# Side-chain edits in a minibinder against a Bacteroidota acyl-CoA thioesterase

Target, an acyl-CoA thioesterase from Bacteroidota: MVQLSDKIKIRVRFSEVDSLTIVWHGHYLKYFEDAREALLSKYGLAYLEMYDQGYVAPIISAHCEYKLPLTYGDTAVIEAIFLNTEAAKIIIDYTITHGTSGKVVATGRTVQVFLDRVNRQLQLANPDFYTDWKGKWGLDV

Starting design, a 68-residue minibinder: NIDYYYENMTAEELLDFQARLKKAYELAKELLAAGIEEEKARKFIEGFGPQLENLEKAIEKAKEREAQ

Co-folded model of the target and the binder:
């Protein structure tokens, strides 16, 4: 069983906290983005690499469940886990845990699709590079 | 909003958040004194009292729920 994952640590910056003394909910998507970029870079699927192959991979959906608040000075760990699928998509699950207590702060999911870089056409089947990449990591379906 | 969090947190989780919020308040005062992010630091400081009061009420409600 191969699981592709990575973790990053963040410290909540004062600029991320709203007047209600908690992190504004939209910043959680940026935390996901940072963890996603770490994961994809770790396994050789960074956006520049996809671009060089002739593709872009826009986000088409993002979901976040908010469980515990974060405030200024808090630390958190964001784990991103790649979910293998037969669909021509990149699906990543996220878990944010509080840095000291380890309690779950938020969970989420993002879904990306592939577009041809030049004509921007949606790819309904896995691009060859993605199939090869999955084979490299033992994710063949 | 913050009321959603409070209604779904245990007393222990709320007390932990209270301690962290108090620490954030002290850090915000230090930012203000250093001239860093002054407008946001002032807003955080001004918001702290009402938020702490609201949190104290949430803690009592959570203790009541857990006692039942």

The site consisted mostly of target loops, including the stretch from Val17 to Ile22 and the segment carrying Lys67, Leu68, Pro69, Thr71 and Tyr72. Helical Phe14, strand residues Tyr66, Asp74 and His98, and loop residue Lys103 also contributed. The binder's first helix lay near target Ile22 and Pro69, its second ran past Thr71 and Tyr72, and its third faced Phe14 and the loop beyond it.

All structures and outcomes described here came from computation, and none was measured experimentally. Each candidate was made from, and compared with, the best design up to that point, termed the reference.

## 1. Candidate Y5S

Were the binder to take on Y5S, the predicted result would be essentially no change in binding. In the first helix, Tyr5 had rested against target Ile22, Tyr66, Lys67, Leu68 and Pro69, whereas serine kept no steady contact. Binder Asn1, however, gained hydrogen bonds to target Asp18 and the Val23 backbone, which may have compensated. The starting design remained the reference.

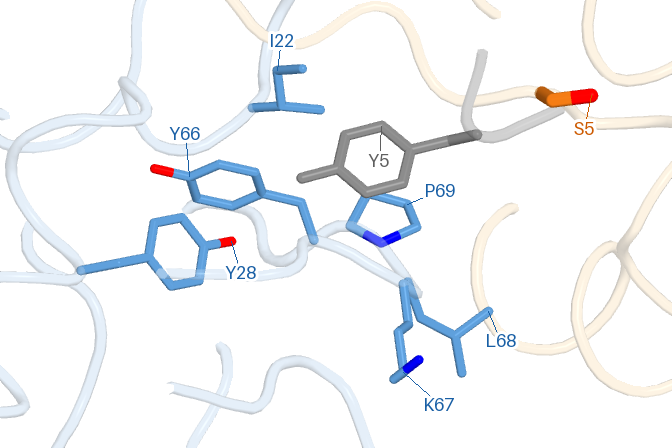
Y5S near target Ile22, Tyr66 and Pro69, with the old side chain in gray, the new one in orange and target residues in blue. Each close-up shows one of several predicted models, with close polar atoms joined by dashes; only those that persist from model to model count as bonds in the text.

## 2. Candidate A24L

Variant A24L showed a predicted loss in affinity. Ala24, in the second helix, had sat against target Tyr72. With leucine, the complex could not be modelled reliably, so new contacts could not be assigned. A plausible inference was that the space beside the tyrosine suited a methyl group but not a bulkier chain. The edit was dropped.

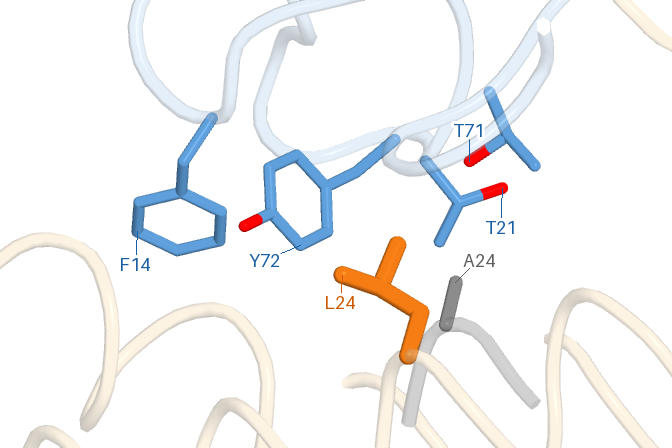
A24L with target Phe14, Thr21, Thr71 and Tyr72.

## 3. Candidate G47D

With G47D, the complex was predicted to be more stable. Gly47, in the third helix, had grazed target Ser19 and Thr21, and aspartate only grazed Ser19. Elsewhere, binder Phe17 reached target Ile22, while binder Lys40 gained contact with Val17 and a hydrogen bond to the Phe14 backbone. Replacing a flexible glycine may have steadied the helix and so helped indirectly. This candidate became the reference.

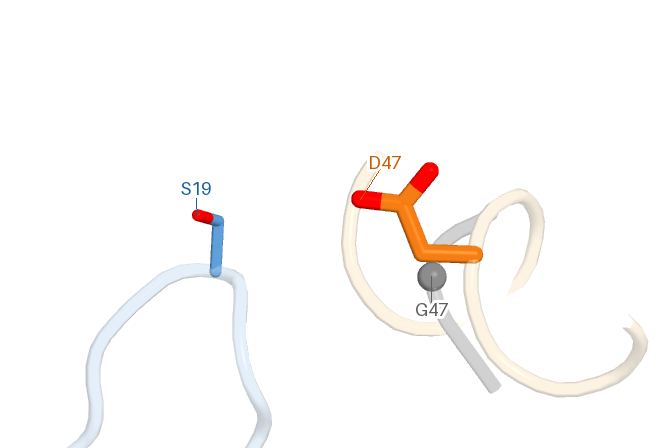
G47D beside target Ser19.

## 4. Candidate F17V

Introducing F17V led to a predicted loss of binding. From the second helix, Phe17 had spanned target Ile22, Pro69 and Thr71, but valine reached only Pro69. Binder Leu21 also lost target Thr21, although some contacts formed at the edge of the site. The short, branched side chain probably could not cover the surface that the ring had buried. The reference was retained.

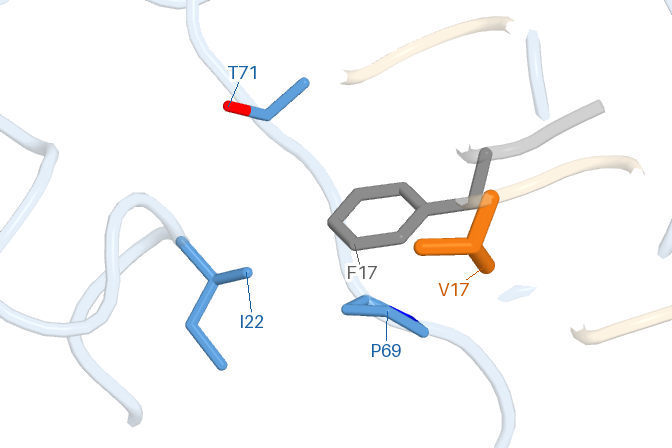
F17V with target Ile22, Pro69 and Thr71.

## 5. Candidate R20K

Evaluated against the target, R20K gave a computed loss in affinity. Arg20, in the second helix, had formed a salt bridge with target Asp74 and lain against His98. The lysine variant yielded no dependable binding arrangement. Because the positive charge was preserved, arginine's reach and its flat guanidinium group, which can donate several hydrogen bonds, seemed to matter. Arg20 was kept.

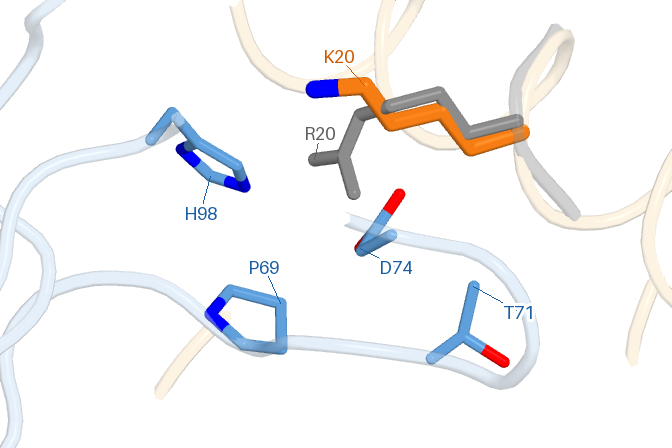
R20K with target Pro69, Thr71, Asp74 and His98.

## 6. Candidate L31F

Once the binder acquired L31F, the modelled complex was about as stable as before. Leu31, late in the second helix, had touched target Phe14 and Tyr72, while phenylalanine touched only Phe14. Binder Lys40 lost its hydrogen bonds to the backbone of target Phe14 and Ser15, and minor contacts formed elsewhere. The added ring offered no evident advantage and was not adopted.

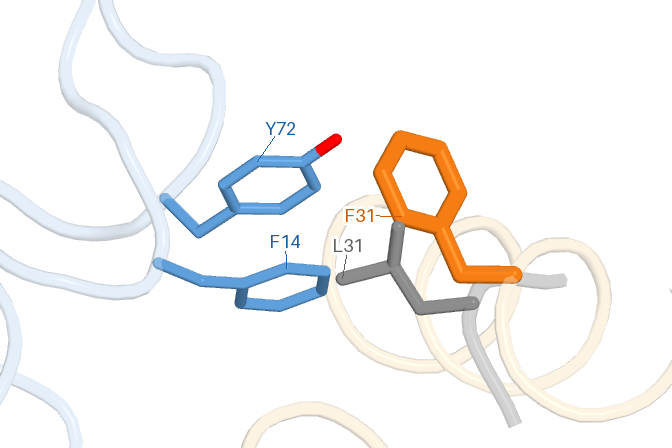
L31F with target Phe14 and Tyr72.

## 7. Candidate E37D

The edit E37D produced no appreciable change in predicted binding. Glu37, in the loop before the third helix, had leaned on target Phe14, and aspartate did the same. Shortening the side chain by a methylene preserved both the charge and the contact, suggesting that the extra length was unimportant. The reference stayed as it was.

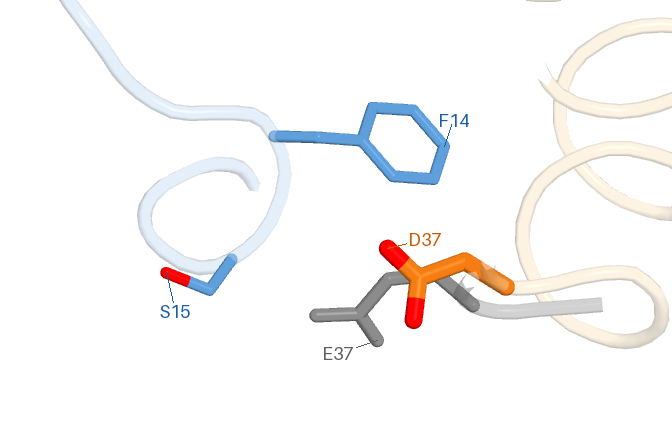
E37D with target Phe14 and Ser15.

## 8. Candidate Y5F

For variant Y5F, the calculation indicated a loss in affinity. Phenylalanine met the same target residues as Tyr5, namely Ile22, Tyr66, Lys67, Leu68 and Pro69, and binder Gln51 gained target Thr21. These contacts did not explain the outcome. Both tyrosine and the tolerated serine carry a hydroxyl, so polarity may have been useful here, but no hydrogen bond from this position supported that idea. Tyr5 was retained.

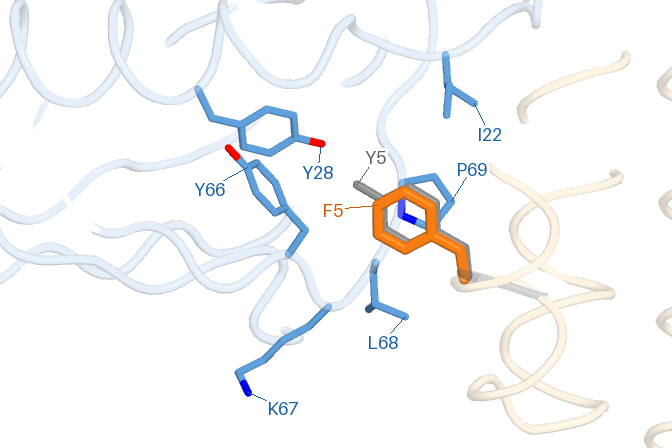
Y5F with target Ile22, Tyr66, Lys67, Leu68 and Pro69.

## 9. Candidate L27G

A binder carrying L27G was expected to form a more stable complex. Leu27, in the second helix, had pressed against target Tyr72, which glycine scarcely reached. Binder Phe44 and Gln51 also lost target Val17 and Leu20, respectively. Relief of crowding around Tyr72 was a possible cause, although the contacts showed only losses and glycine usually destabilizes helices. The new reference carried G47D+L27G.

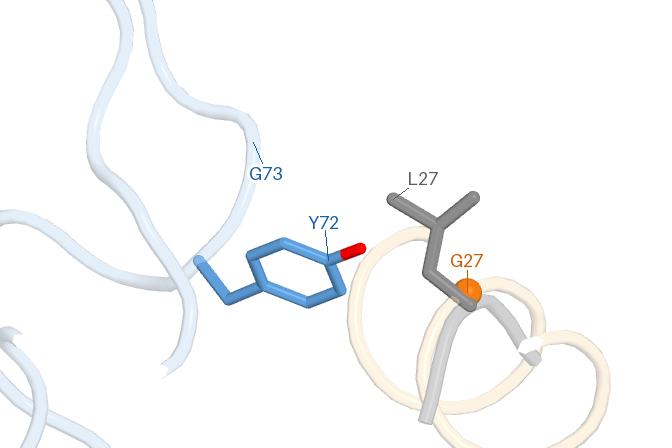
L27G beside target Tyr72 and Gly73.

## 10. Candidate L31W

Were L31W added, the predicted result would be a loss of binding. Tryptophan kept leucine's contacts with target Phe14 and Tyr72 and added a hydrogen bond to Tyr72. However, binder Glu37 lost target Phe14, and binder Lys40 lost hydrogen bonds to the target backbone. The large indole may have disturbed the fit around Phe14 by more than its new bond could repay. The edit was not kept.

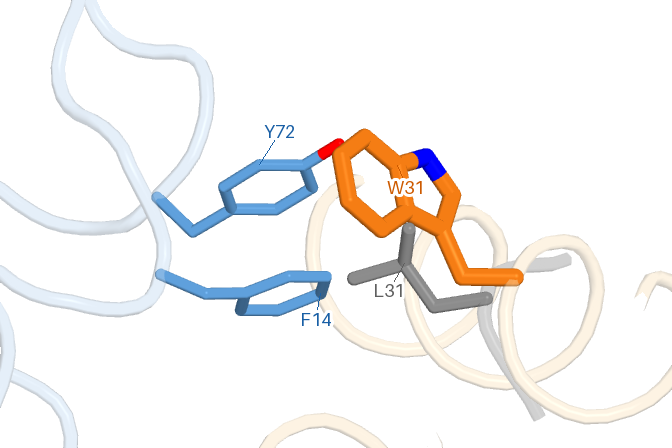
L31W with target Phe14 and Tyr72.

## 11. Candidate A41F

Variant A41F showed a large predicted loss in affinity. Ala41, in the third helix, had lain against target Phe14. Phenylalanine still touched that ring, but binder Leu31 and Glu37 no longer did, and binder Lys40 lost its hydrogen bond to the Phe14 backbone. The added bulk probably occupied space that the target's ring needed, holding it away from the surrounding binder residues. Ala41 stayed.

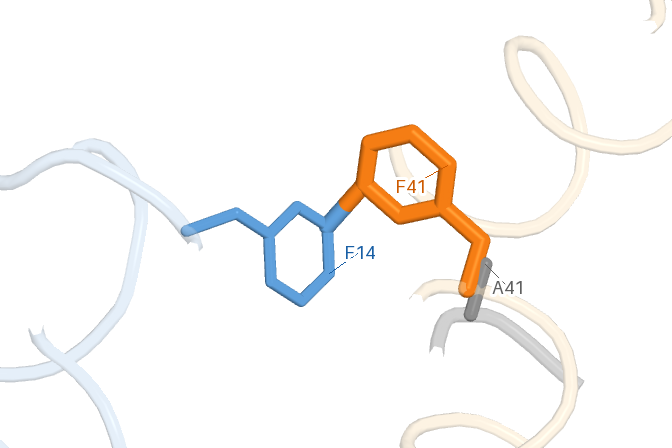
A41F beside target Phe14.

## 12. Candidate K40V

With K40V, the predicted stability of the complex was essentially unchanged. Lys40, in the third helix, had touched target Phe14 and Val17 and hydrogen-bonded to the backbone of Phe14, Ser15 and Val17. Valine kept only the contact with Phe14. Binder Leu21 and Phe44 gained target Thr71 and Val17, respectively, while other contacts lapsed. The lysine's hydrogen bonds thus appeared to bring little net benefit. The reference was unchanged.

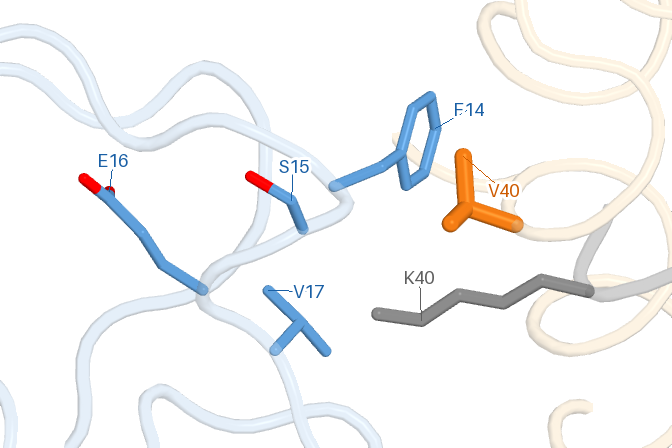
K40V with target Phe14, Ser15, Glu16 and Val17.

## 13. Candidate K40F

Introducing K40F likewise left predicted binding about the same. Phenylalanine lay against target Phe14 and Ser15, without the lysine's backbone hydrogen bonds. As with valine, binder Phe44 gained target Val17, while binder Glu37 lost target Phe14. The position evidently had room for a ring, but extra hydrophobic surface seemed to earn nothing. The edit was not carried forward.

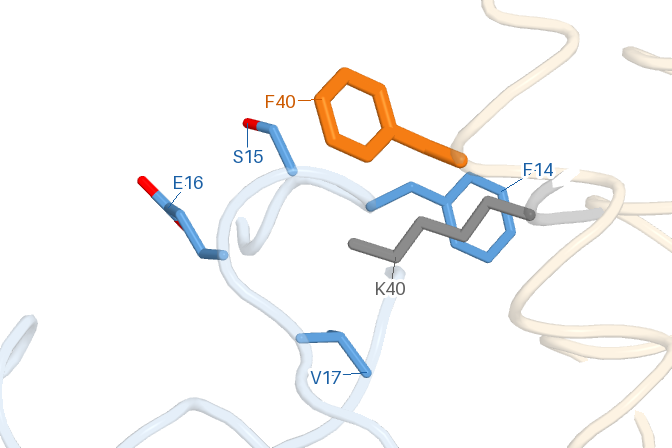
K40F with target Phe14, Ser15, Glu16 and Val17.

## 14. Candidate L21A

Evaluated against the target, L21A gave no clear change in computed affinity. Leu21, in the second helix, had contacted target Thr21, whereas alanine merely brushed target Thr71. Binder Phe44 and Gln51 regained target Val17 and Leu20, respectively. Either the leucine contributed little or these contacts made up for it. The reference kept Leu21.

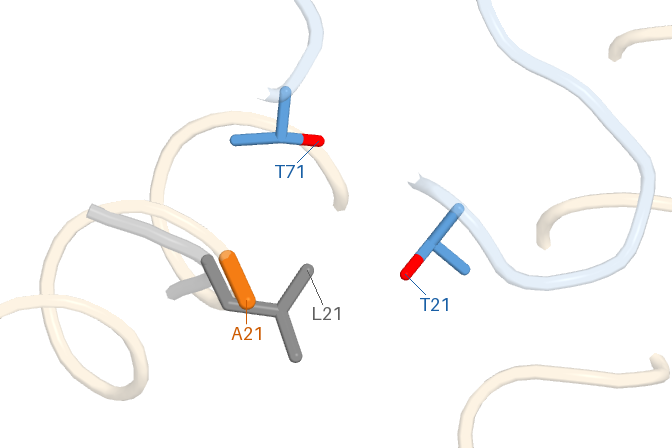
L21A with target Thr21 and Thr71.

## 15. Candidate A24P

Once the binder acquired A24P, the modelled complex was less stable. Proline kept alanine's contact with target Tyr72 and added Thr71. Along the same helix, however, binder Glu13 lost its salt bridge with target Lys103, and binder Arg20 no longer nestled against target Asp74. Proline lacks a backbone amide hydrogen and may have bent the helix. Like leucine, it also put more bulk beside Tyr72. Ala24 was retained.

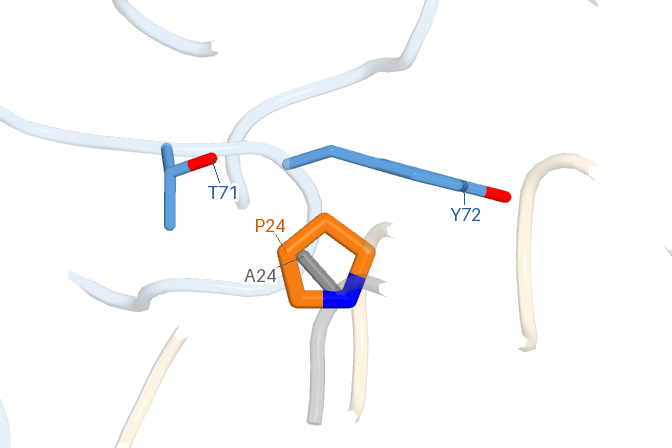
A24P with target Thr71 and Tyr72.

## 16. Candidate K40G

The edit K40G produced a predicted improvement in binding. Glycine gave up the lysine's hydrogen bonds to the target backbone and made only marginal contact with target Phe14. Binder Phe44 gained target Val17 and Tyr72, and binder Leu21 gained Thr71. The Val17 and Thr71 contacts had also appeared with valine and phenylalanine, but the Tyr72 contact had not. Removing the side chain may therefore have let the third helix settle more favorably. The reference became G47D+L27G+K40G.

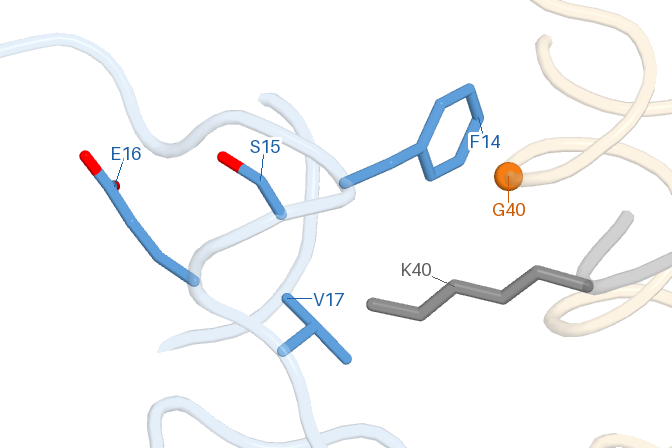
K40G with target Phe14, Ser15, Glu16 and Val17.

## 17. Candidate F17V

On the updated reference, F17V gave a large predicted loss in affinity. Valine again kept target Pro69 while losing Ile22 and Thr71. Binder Glu13 lost its salt bridge with target Lys103, and a new hydrogen bond from binder Arg20 to the target's Pro69 backbone did not compensate. Losses in both backgrounds supported the inference that the ring was needed to bridge these loops. Phe17 stayed.

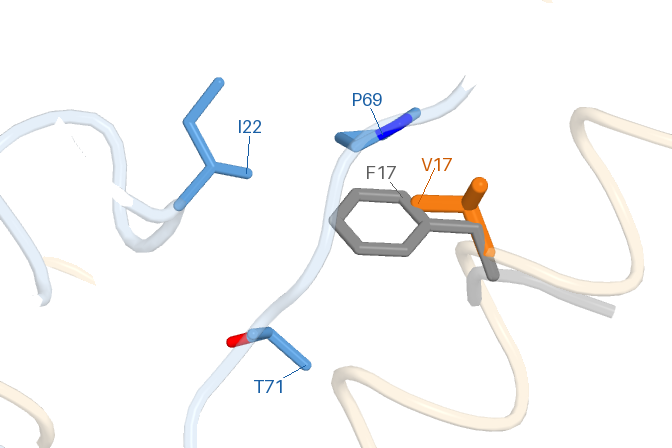
F17V in the updated reference, with target Ile22, Pro69 and Thr71.

## 18. Candidate G40D

A binder carrying G40D was expected to form a less stable complex. Aspartate made firmer contact with target Phe14 than glycine had, but binder Glu37 and Ala41 lost that ring, and binder Phe44 lost target Tyr72. As with the other side chains tried here, the arrangement seen with glycine was not reproduced. A carboxylate may also have been poorly suited to an aromatic neighbor. Gly40 was kept.

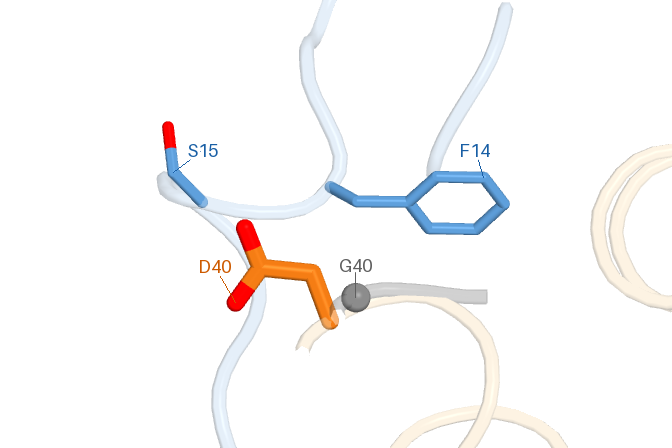
G40D with target Phe14 and Ser15.

## 19. Candidate L31A

Were the binder to take on L31A, predicted binding would remain about the same. In this reference, Leu31 rested only on target Phe14, which alanine hardly reached, and no other contacts changed. Together with the phenylalanine and tryptophan results, this suggested that the position contributed little and mainly had to avoid excessive bulk. The reference was retained.

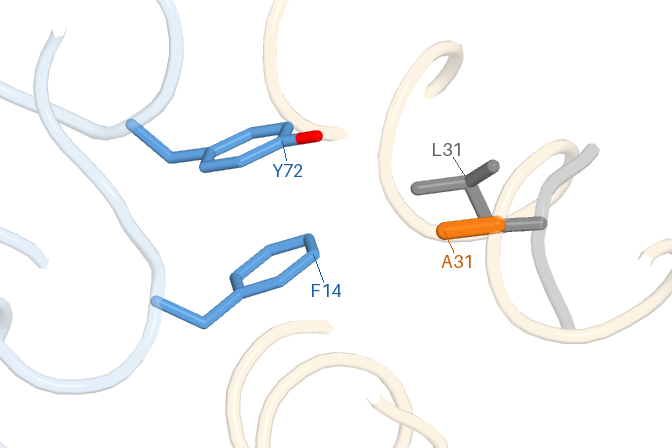
L31A with target Phe14 and Tyr72.

## The best design

The best design carried G47D+L27G+K40G. Its predicted binding was far better than that of the starting design, and its interface was modelled with confidence.

Final sequence: NIDYYYENMTAEELLDFQARLKKAYEGAKELLAAGIEEEGARKFIEDFGPQLENLEKAIEKAKEREAQ

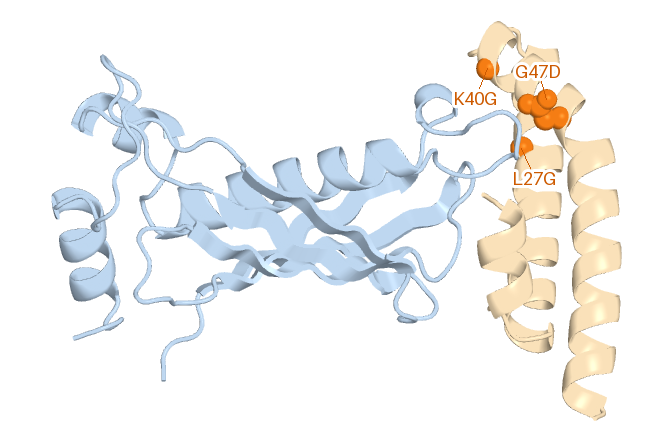
The whole final complex, with the target in pale blue, the binder in pale orange and side chains that differ from the start as orange spheres.

## What the predictions favored

The predictions favored an aromatic ring at binder position 17, spanning target Ile22, Pro69 and Thr71, and arginine at position 20, paired with target Asp74 beside His98. Tyr5 covered target Ile22 and the stretch from Tyr66 to Pro69, although serine was tolerated and phenylalanine was not. Binder Phe44 joined target Phe14, Val17, Thr21 and Tyr72, and binder Glu13 formed a salt bridge with target Lys103, but neither position was tested by editing.

Around the target's Phe14 and Tyr72 rings, the predictions favored leaving room, with alanine at binder positions 24 and 41 and glycine at 27 and 40. Aspartate was preferred to glycine at position 47, beside target Ser19. Positions 21, 31 and 37 accepted smaller side chains with little effect.

The changes to avoid were shrinking Phe17, exchanging Arg20 for lysine, adding bulk at 24 or 41, and placing proline at 24, tryptophan at 31 or aspartate at 40. An added contact or hydrogen bond was no guarantee of better predicted binding, particularly when neighboring residues lost their own hold on the target.